# Designing a minibinder against a Paenibacillus thioredoxin

The most distinctive residue of this site is the phenylalanine that ends the target's chain. It lies in a strand and offers an aromatic ring on a surface that also carries glutamates, an arginine and a tyrosine. The target is the thiol-disulfide isomerase and thioredoxin of Paenibacillus popilliae, possibly a single domain of it.

Target sequence: MILPKFMIQGGDVMSQDSYSEFLEALSMNREIEFTYNGTLYALVYHQEGWCLVNRNATLSKYYNDNLKLLELEIDGHTIKELLKNNKITIEVIF

Starting binder, a helical design of 89 residues: QSELEEREPVSEEFRELNAGNLLGALEDFIERARRRGKLEEFSEEVEEVRRKIARFREEAENLNLREARGIYANIKEVIRRLMKRLRAQ

A model of the two together, with the target as the first chain:
Amino acid sequence: MILPKFMIQGGDVMSQDSYSEFLEALSMNREIEFTYNGTLYALVYHQEGWCLVNRNATLSKYYNDNLKLLELEIDGHTIKELLKNNKITIEVIF
Amino acid sequence: QSELEEREPVSEEFRELNAGNLLGALEDFIERARRRGKLEEFSEEVEEVRRKIARFREEAENLNLREARGIYANIKEVIRRLMKRLRAQ
């Protein structure tokens, strides 16, 4: 079934579970492991601050405000956009 | 940079945050297992993980960053395996 354009672009229905779960986890300073296009990523807290990583590499600078991580891009799309478009699967929240 | 950090003492703030986050992940597992009626099936493993986290919290100040990260990573892996097993049921 092809979803209506409004529902696909309306993050409140599809991405609100995943997006709301990201926001709640980040507000509690929890780390998030997620998959996008078959690749595992994580938002992690190091002593220098928060960053985006994949399996073996740091992909971003460090931030003290973890909400800024949602503006980081994977494949030219922000994590926020990917969440709202239901492209991210949350694997574990630590 | 990360190699230099592996030799440094673990800050109290970093240790407490990591211990709290492991507890949060375990509580998420408990709630998911409870919703599926499976919690009793995992009760021994849950208590073992809880003890590992408590030990990490109490003892990590005597570790360098490399050792603490190793223990933290091991506990995360145990919790990942629990989540995977629950999903497979």

Nothing here was measured in an experiment: all structures and effects on binding are computed predictions.

At the start, the binder surrounds target Phe94 with Asn21 and Ala25 from helix 2, and Lys76 and Ile79 from helix 4. Along helix 4, Lys76, Arg80 and Arg87 form salt bridges with target Glu31, Glu33 and Glu91, respectively. On helix 2, Phe14 and Leu17 rest against target Tyr45.

Every swap is made in the binder, and target residues are labelled as such. Each mutant is built on the current lead, the best design so far, and compared with it.

## Helix 2 and the charged side chains

The first mutant has histidine in place of Asn21 and glutamate in place of Asp28, both on helix 2. Its predicted affinity is far lower. In the starting design, Asn21 hydrogen-bonds to the backbone of target Asn29 and lies against target Arg30 and Phe94, while Asp28 forms a salt bridge with that arginine. The mutant cannot be placed reliably on the target. A histidine ring may not reproduce the geometry of a small amide, and glutamate holds its charge farther out, but either swap could be responsible. Neither is kept.

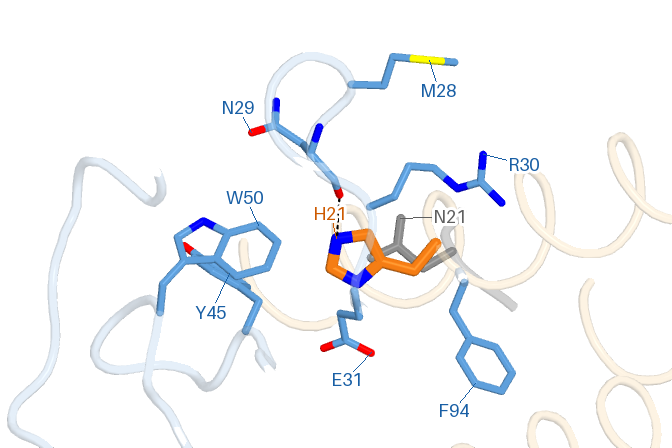
Histidine (new side chain, orange) in place of Asn21 (old side chain, gray), with target residues including Asn29, Arg30 and Phe94 in blue. The close-ups each come from a single predicted structure, whose polar contacts are dashed; the text counts only contacts that most of the models share.

Arginine in place of Leu22 on helix 2, with serine in place of Arg80 on helix 4, leaves predicted affinity about the same. Leu22 only grazes target Phe94, and the arginine finds no lasting partner. Ser80 replaces the salt bridge to target Glu33 with a hydrogen bond. The binder also shifts: Arg69 now meets target Gln47 and Met83 meets target Val92, while Ser11 loses its hydrogen bonds to target Gln47 and Phe14 leaves target His46. These gains and losses may cancel. The starting design remains the current lead.

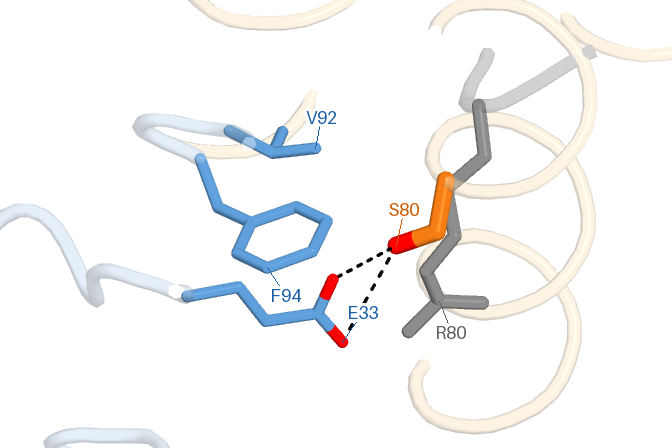
Serine in place of Arg80, beside target Glu33, Val92 and Phe94.

With glutamate in place of Arg32, the design is a better predicted binder. This helix 2 arginine forms a salt bridge with target Glu21, whereas the glutamate makes no persistent contact, so the contacts do not explain the gain. A salt bridge seen in a model is evidently not always worth preserving. This mutant becomes the current lead.

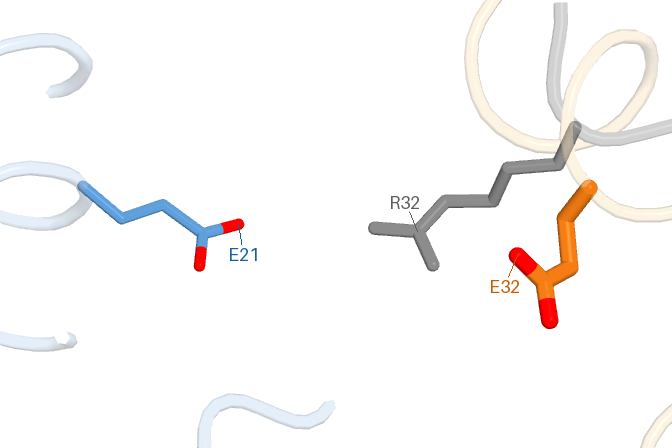
Glutamate in place of Arg32, shown with target Glu21.

## Around target Phe94

Tryptophan in place of Asn21, together with phenylalanine in place of Lys76, is predicted to destabilize the complex greatly. Both original residues touch target Phe94, and each also has a polar role: Asn21 bonds to the backbone of target Asn29, and Lys76 pairs with target Glu31. The mutant has no dependable binding position. Aromatic rings can pack well together, but these probably add too much bulk while giving up the polar interactions. The pair is dropped.

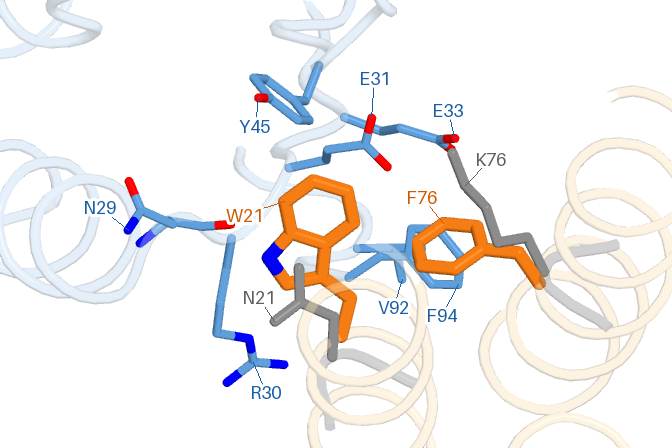
Tryptophan in place of Asn21 and phenylalanine in place of Lys76, overlaid on the earlier pose near target Asn29, Glu31 and Phe94.

Leucine in place of Lys76, on its own, makes the design far less likely to bind, by the model. Lysine does two jobs here, laying its hydrocarbon stem against target Phe94 and offering its charged tip to target Glu31. Leucine could supply only the nonpolar part, and no convincing complex emerges. A reasonable inference is that the target glutamate needs a partner when the binder covers it. Lys76 stays.

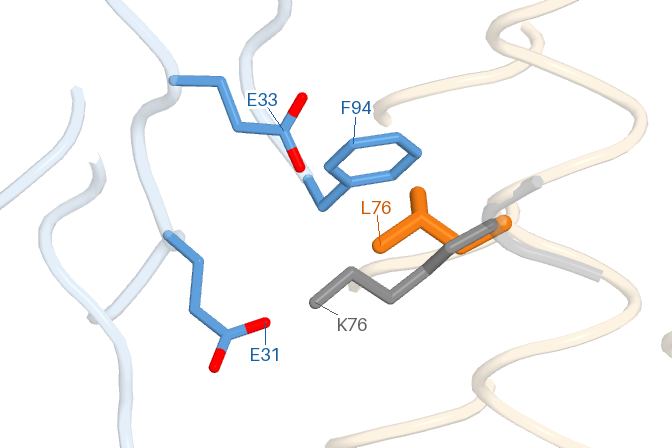
Leucine in place of Lys76, overlaid on the earlier pose with target Glu31, Glu33 and Phe94.

## The margins of the interface

The next mutant, with leucine in place of Glu5 on helix 1 and valine in place of Ala68 on helix 4, is expected to be a stronger binder. Neither position holds a steady contact with the target in the current lead or in the mutant, and Arg87 actually loses its salt bridge to target Glu91. Glu5 does lie near target Glu48 in the starting design, so reduced repulsion is conceivable, but the contacts give no clear explanation. Both swaps are carried forward alongside Glu32.

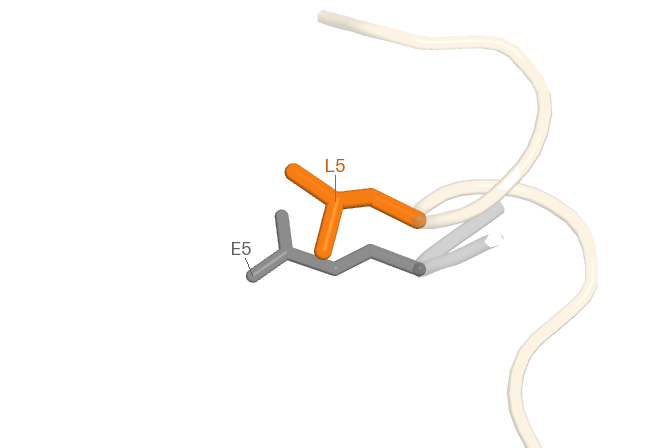
Leucine in place of Glu5, with no target residue near enough to draw.

Predicted affinity is lower with serine in place of Val10 and isoleucine in place of Arg36. Val10, in the loop before helix 2, just brushes target Gln47, and serine makes no regular contact. Position 36, on helix 2, does not engage the target with either side chain. The binder nevertheless shifts, and Leu17 comes away from target Tyr45. That lost packing may account for the decline, though it cannot be traced to one swap. The current lead is unchanged.

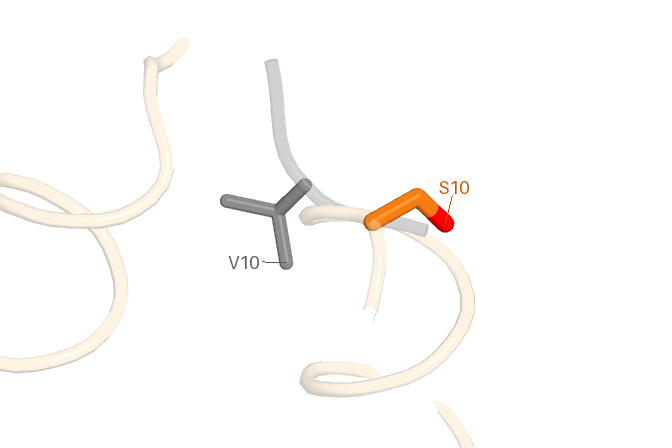
Serine in place of Val10, with no target residue within drawing range.

## Along helices 2 and 4

Glycine in place of Ala25 and tyrosine in place of Lys76 give a much poorer predicted binder. In the current lead both positions touch target Phe94, and the lysine also pairs with target Glu31. The model finds no trustworthy arrangement for the mutant. Glycine removes a packing methyl group and tends to loosen helices, while tyrosine brings bulk without positive charge. Both may contribute, and neither is retained.

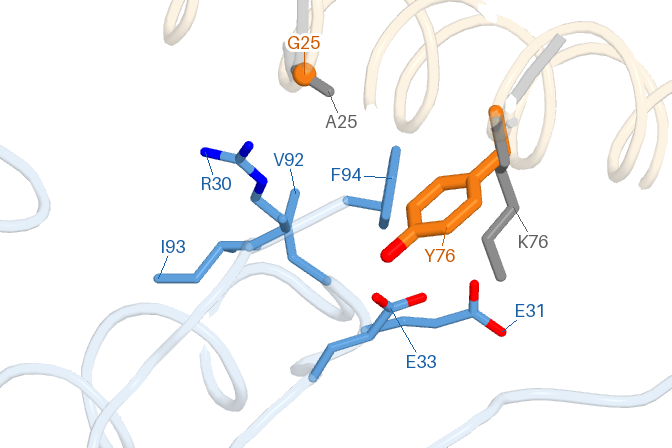
Tyrosine in place of Lys76 and glycine in place of Ala25, overlaid on the earlier pose near target Arg30, Glu31 and Phe94.

A mutant carrying methionine in place of Phe14 and glutamate in place of Lys76 is expected to be a far weaker binder. Phe14 normally lies against target Tyr45, His46 and Gln47, but the mutant's placement is too uncertain to show what methionine does. At position 76, a negative charge would face target Glu31 where a positive one sat before. Repulsion is a plausible cause, although the effect of methionine is not separated from it. Both swaps are discarded.

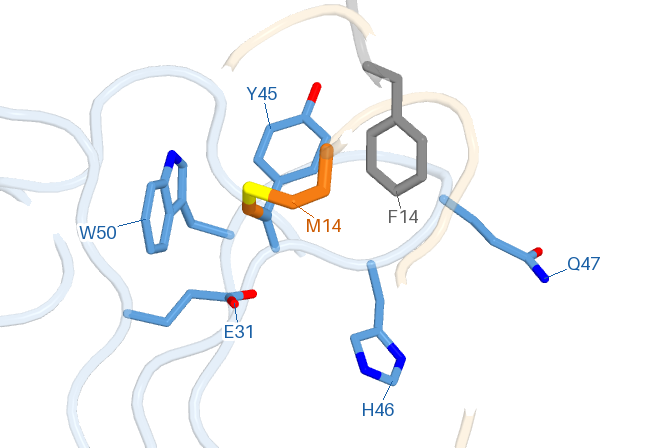
Methionine in place of Phe14, with target residues including Tyr45, His46 and Gln47.

Combining alanine in place of Leu17 with serine in place of Arg80 lowers predicted affinity sharply. In the current lead, Leu17 nestles against target Asn29 and Tyr45, and Arg80 pairs with target Glu33. The mutant settles into no clear position. Since Ser80 was tolerated earlier, suspicion falls on alanine being too short to fill the leucine's space. That earlier mutant had a different background, however, so the inference is tentative. The current lead stands.

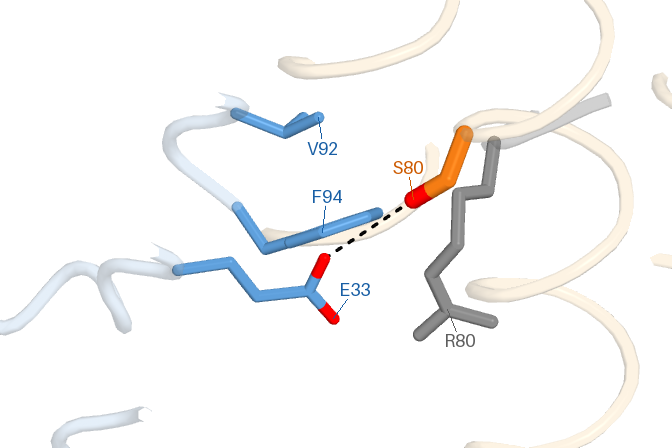
Serine in place of Arg80, with target Glu33, Val92 and Phe94 nearby.

Arginine in place of Ser2 makes essentially no difference to predicted affinity. The position is at the beginning of helix 1, and neither side chain keeps in touch with the target. The added positive charge apparently has no partner to work with, and the swap is not adopted.

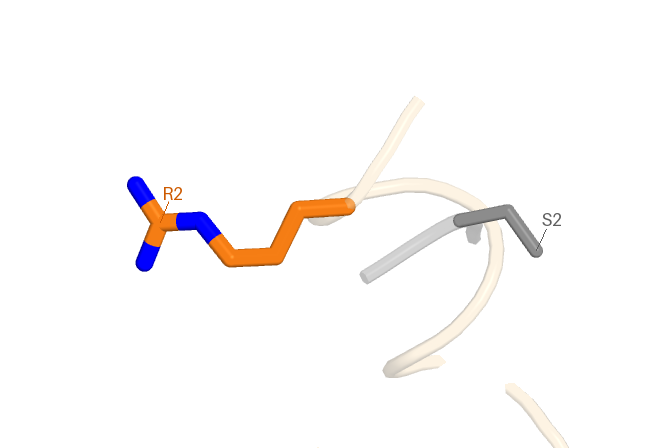
Arginine in place of Ser2, with no target residue close enough to appear.

Tyrosine in place of Arg80 is predicted to destabilize the complex severely. The swap removes the charge that pairs with target Glu33, and no well-defined complex remains. Charge loss alone may not be the reason, because serine at this position could hydrogen-bond to the same glutamate in a mutant that held its ground. More likely, a rigid ring fits badly where a flexible or small polar side chain can be accommodated. Arg80 is kept.

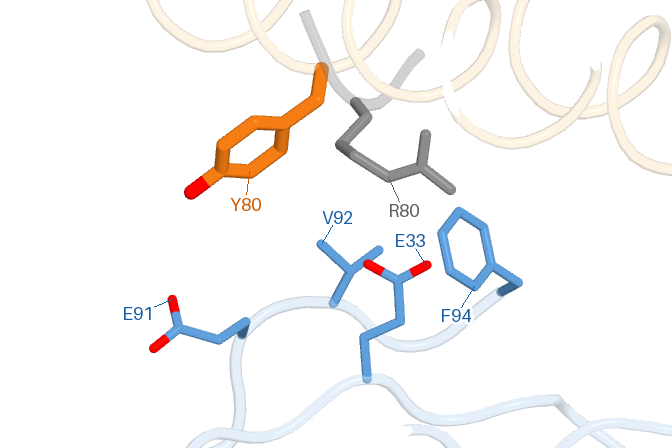
Tyrosine in place of Arg80, among target Glu33, Glu91, Val92 and Phe94.

With tyrosine in place of Arg36 and phenylalanine in place of Lys76, the design is much less likely to bind, by the model. Arg36 has no stable target contact to lose, whereas Lys76 links target Glu31 and Phe94. No new contacts can be assigned with confidence. The result resembles that of leucine at position 76, which points toward the missing lysine without clearing Tyr36. Neither swap goes forward.

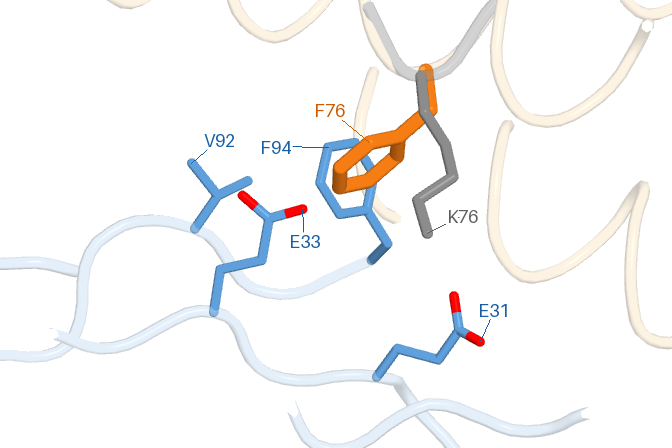
Phenylalanine in place of Lys76, overlaid on the earlier pose with target Glu31, Glu33, Val92 and Phe94.

Aspartate in place of Ala25, paired with asparagine in place of Lys76, yields a far poorer predicted binder. Both original side chains pack against target Phe94, and the model cannot settle where the mutant sits. Aspartate would put a charge where a methyl group meets the ring. Asparagine is polar but short and neutral, so it probably cannot stand in for lysine at target Glu31. The pair is set aside.

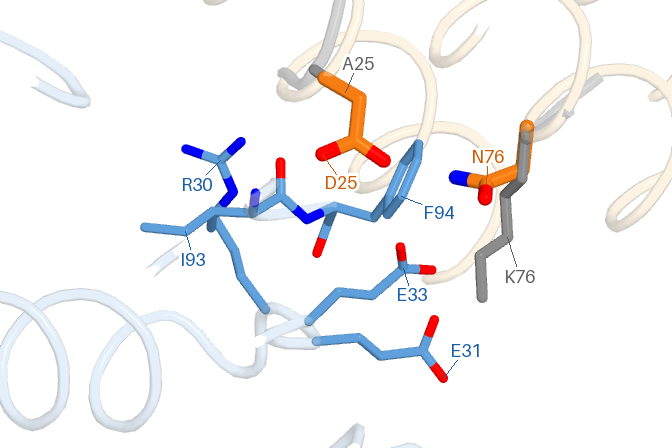
Aspartate in place of Ala25 and asparagine in place of Lys76, overlaid on the earlier pose near target Arg30, Glu31 and Phe94.

For isoleucine in place of Lys76, predicted affinity is far lower. Like leucine, isoleucine cannot form the salt bridge to target Glu31, and the binder again lacks a reliable placement. These two single swaps are the cleanest evidence that a nonpolar side chain beside target Phe94 is not enough at this position. The current lead keeps its lysine.

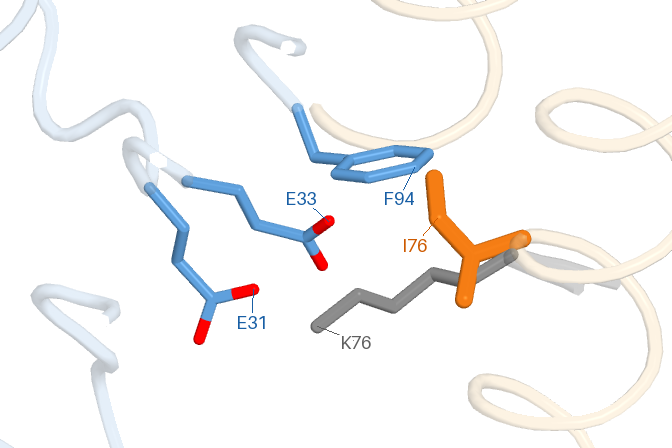
Isoleucine in place of Lys76, overlaid on the earlier pose beside target Glu31, Glu33 and Phe94.

## Near target Tyr45 and Glu31

Isoleucine in place of Phe14 and asparagine in place of Glu27, both on helix 2, are together predicted to stabilize the complex. Ile14 keeps the packing against target Tyr45 and Gln47 but gives up that against target His46. Position 27 has no sustained target contact before or after. The smaller hydrophobic side chain may fit more comfortably, or removing a negative charge may help against an acidic site, but the contacts do not decide it. This mutant becomes the current lead.

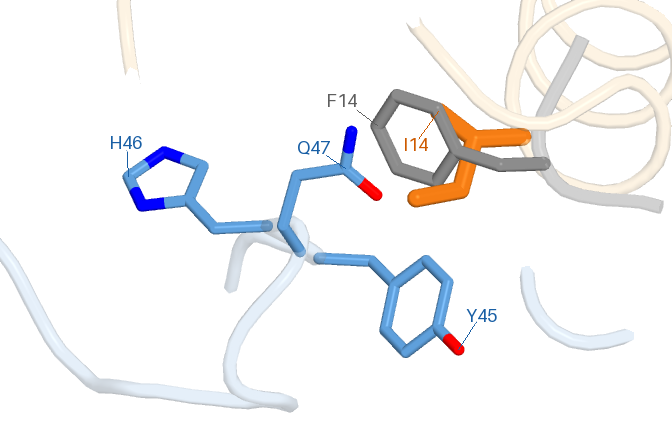
Isoleucine in place of Phe14, next to target Tyr45, His46 and Gln47.

A mutant with arginine in place of both Tyr72 and Lys76 is expected to be a much weaker binder. Tyr72, one turn from Lys76 on helix 4, both leans on target Glu31 and hydrogen-bonds to it, while the lysine supplies the salt bridge. Despite the extra positive charge, no credible binding arrangement is found. Shape therefore seems to matter as well as charge, although neither arginine is tested alone. Both original residues stay.

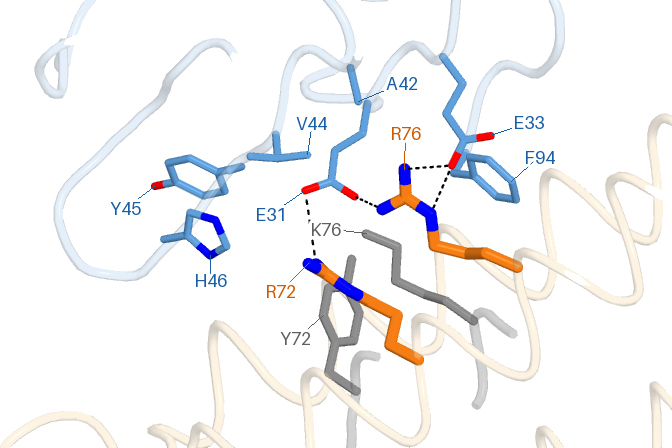
Arginines in place of Tyr72 and Lys76, with target residues including Glu31, Glu33, Tyr45 and Phe94.

Tyrosine in place of Asn18 leaves the design far less likely to bind, by the model. Asn18 makes no consistent target contact and the mutant cannot be positioned with any certainty, so the contacts offer no explanation. Position 18 does share a face of helix 2 with Ile14 and Asn21, and a large ring there may crowd the interface. The swap is not kept.

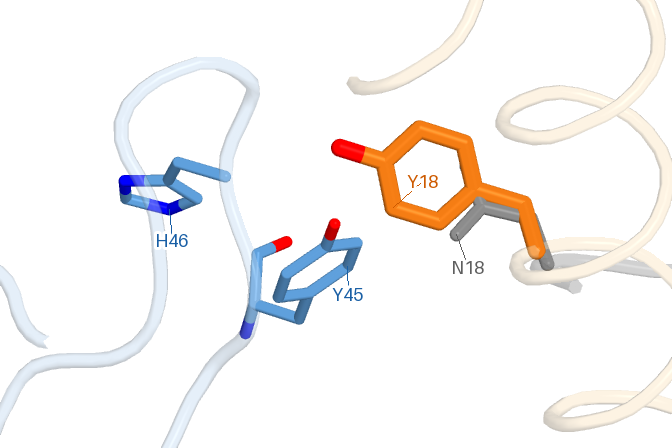
Tyrosine in place of Asn18, overlaid on the earlier pose with target Tyr45 and His46.

## The interface as a whole

The best design overall is the one that gained Ile14 and Asn27, on top of Glu32, Leu5 and Val68. It is a far better predicted binder than the starting design, and its interface is modelled with confidence.

Final sequence: QSELLEREPVSEEIRELNAGNLLGALNDFIEEARRRGKLEEFSEEVEEVRRKIARFREEAENLNLREVRGIYANIKEVIRRLMKRLRAQ

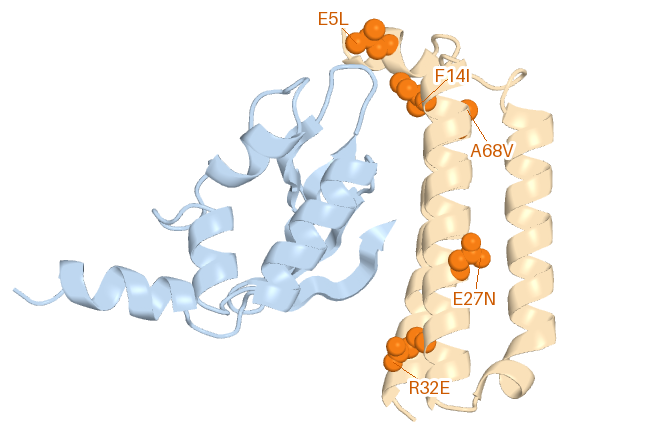
The whole final complex, with the target pale blue, the binder pale orange and the side chains that differ from the start as orange spheres.

The predictions favor a binder that encloses target Phe94 with a small Ala25, a hydrophobic Ile79, and side chains that combine packing with polar bonding. Asn21 hydrogen-bonds to the backbone of target Asn29 and Phe94, and Lys76 pairs with target Glu31, assisted by Tyr72. The case for lysine is the strongest, since positions 21, 25 and 72 change only in double mutants and position 79 is untested.

Around this center, the modelled interface uses hydrophobic side chains: Ile14 and Leu17 on target Tyr45, and Ile14 and Leu65 on target Gln47. Complementary polar groups complete it, with Asp28 facing target Arg30, Arg80 facing target Glu33, and Arg87 bonding to the backbone of target Glu91.

The predictions argue against replacing Lys76, against tyrosine at position 18 or 80 and, less certainly, against enlarging Asn21 or shortening Leu17. They favor preserving the residues around target Phe94 and Glu31 while varying the periphery, where most of the retained swaps make no steady contact with the target.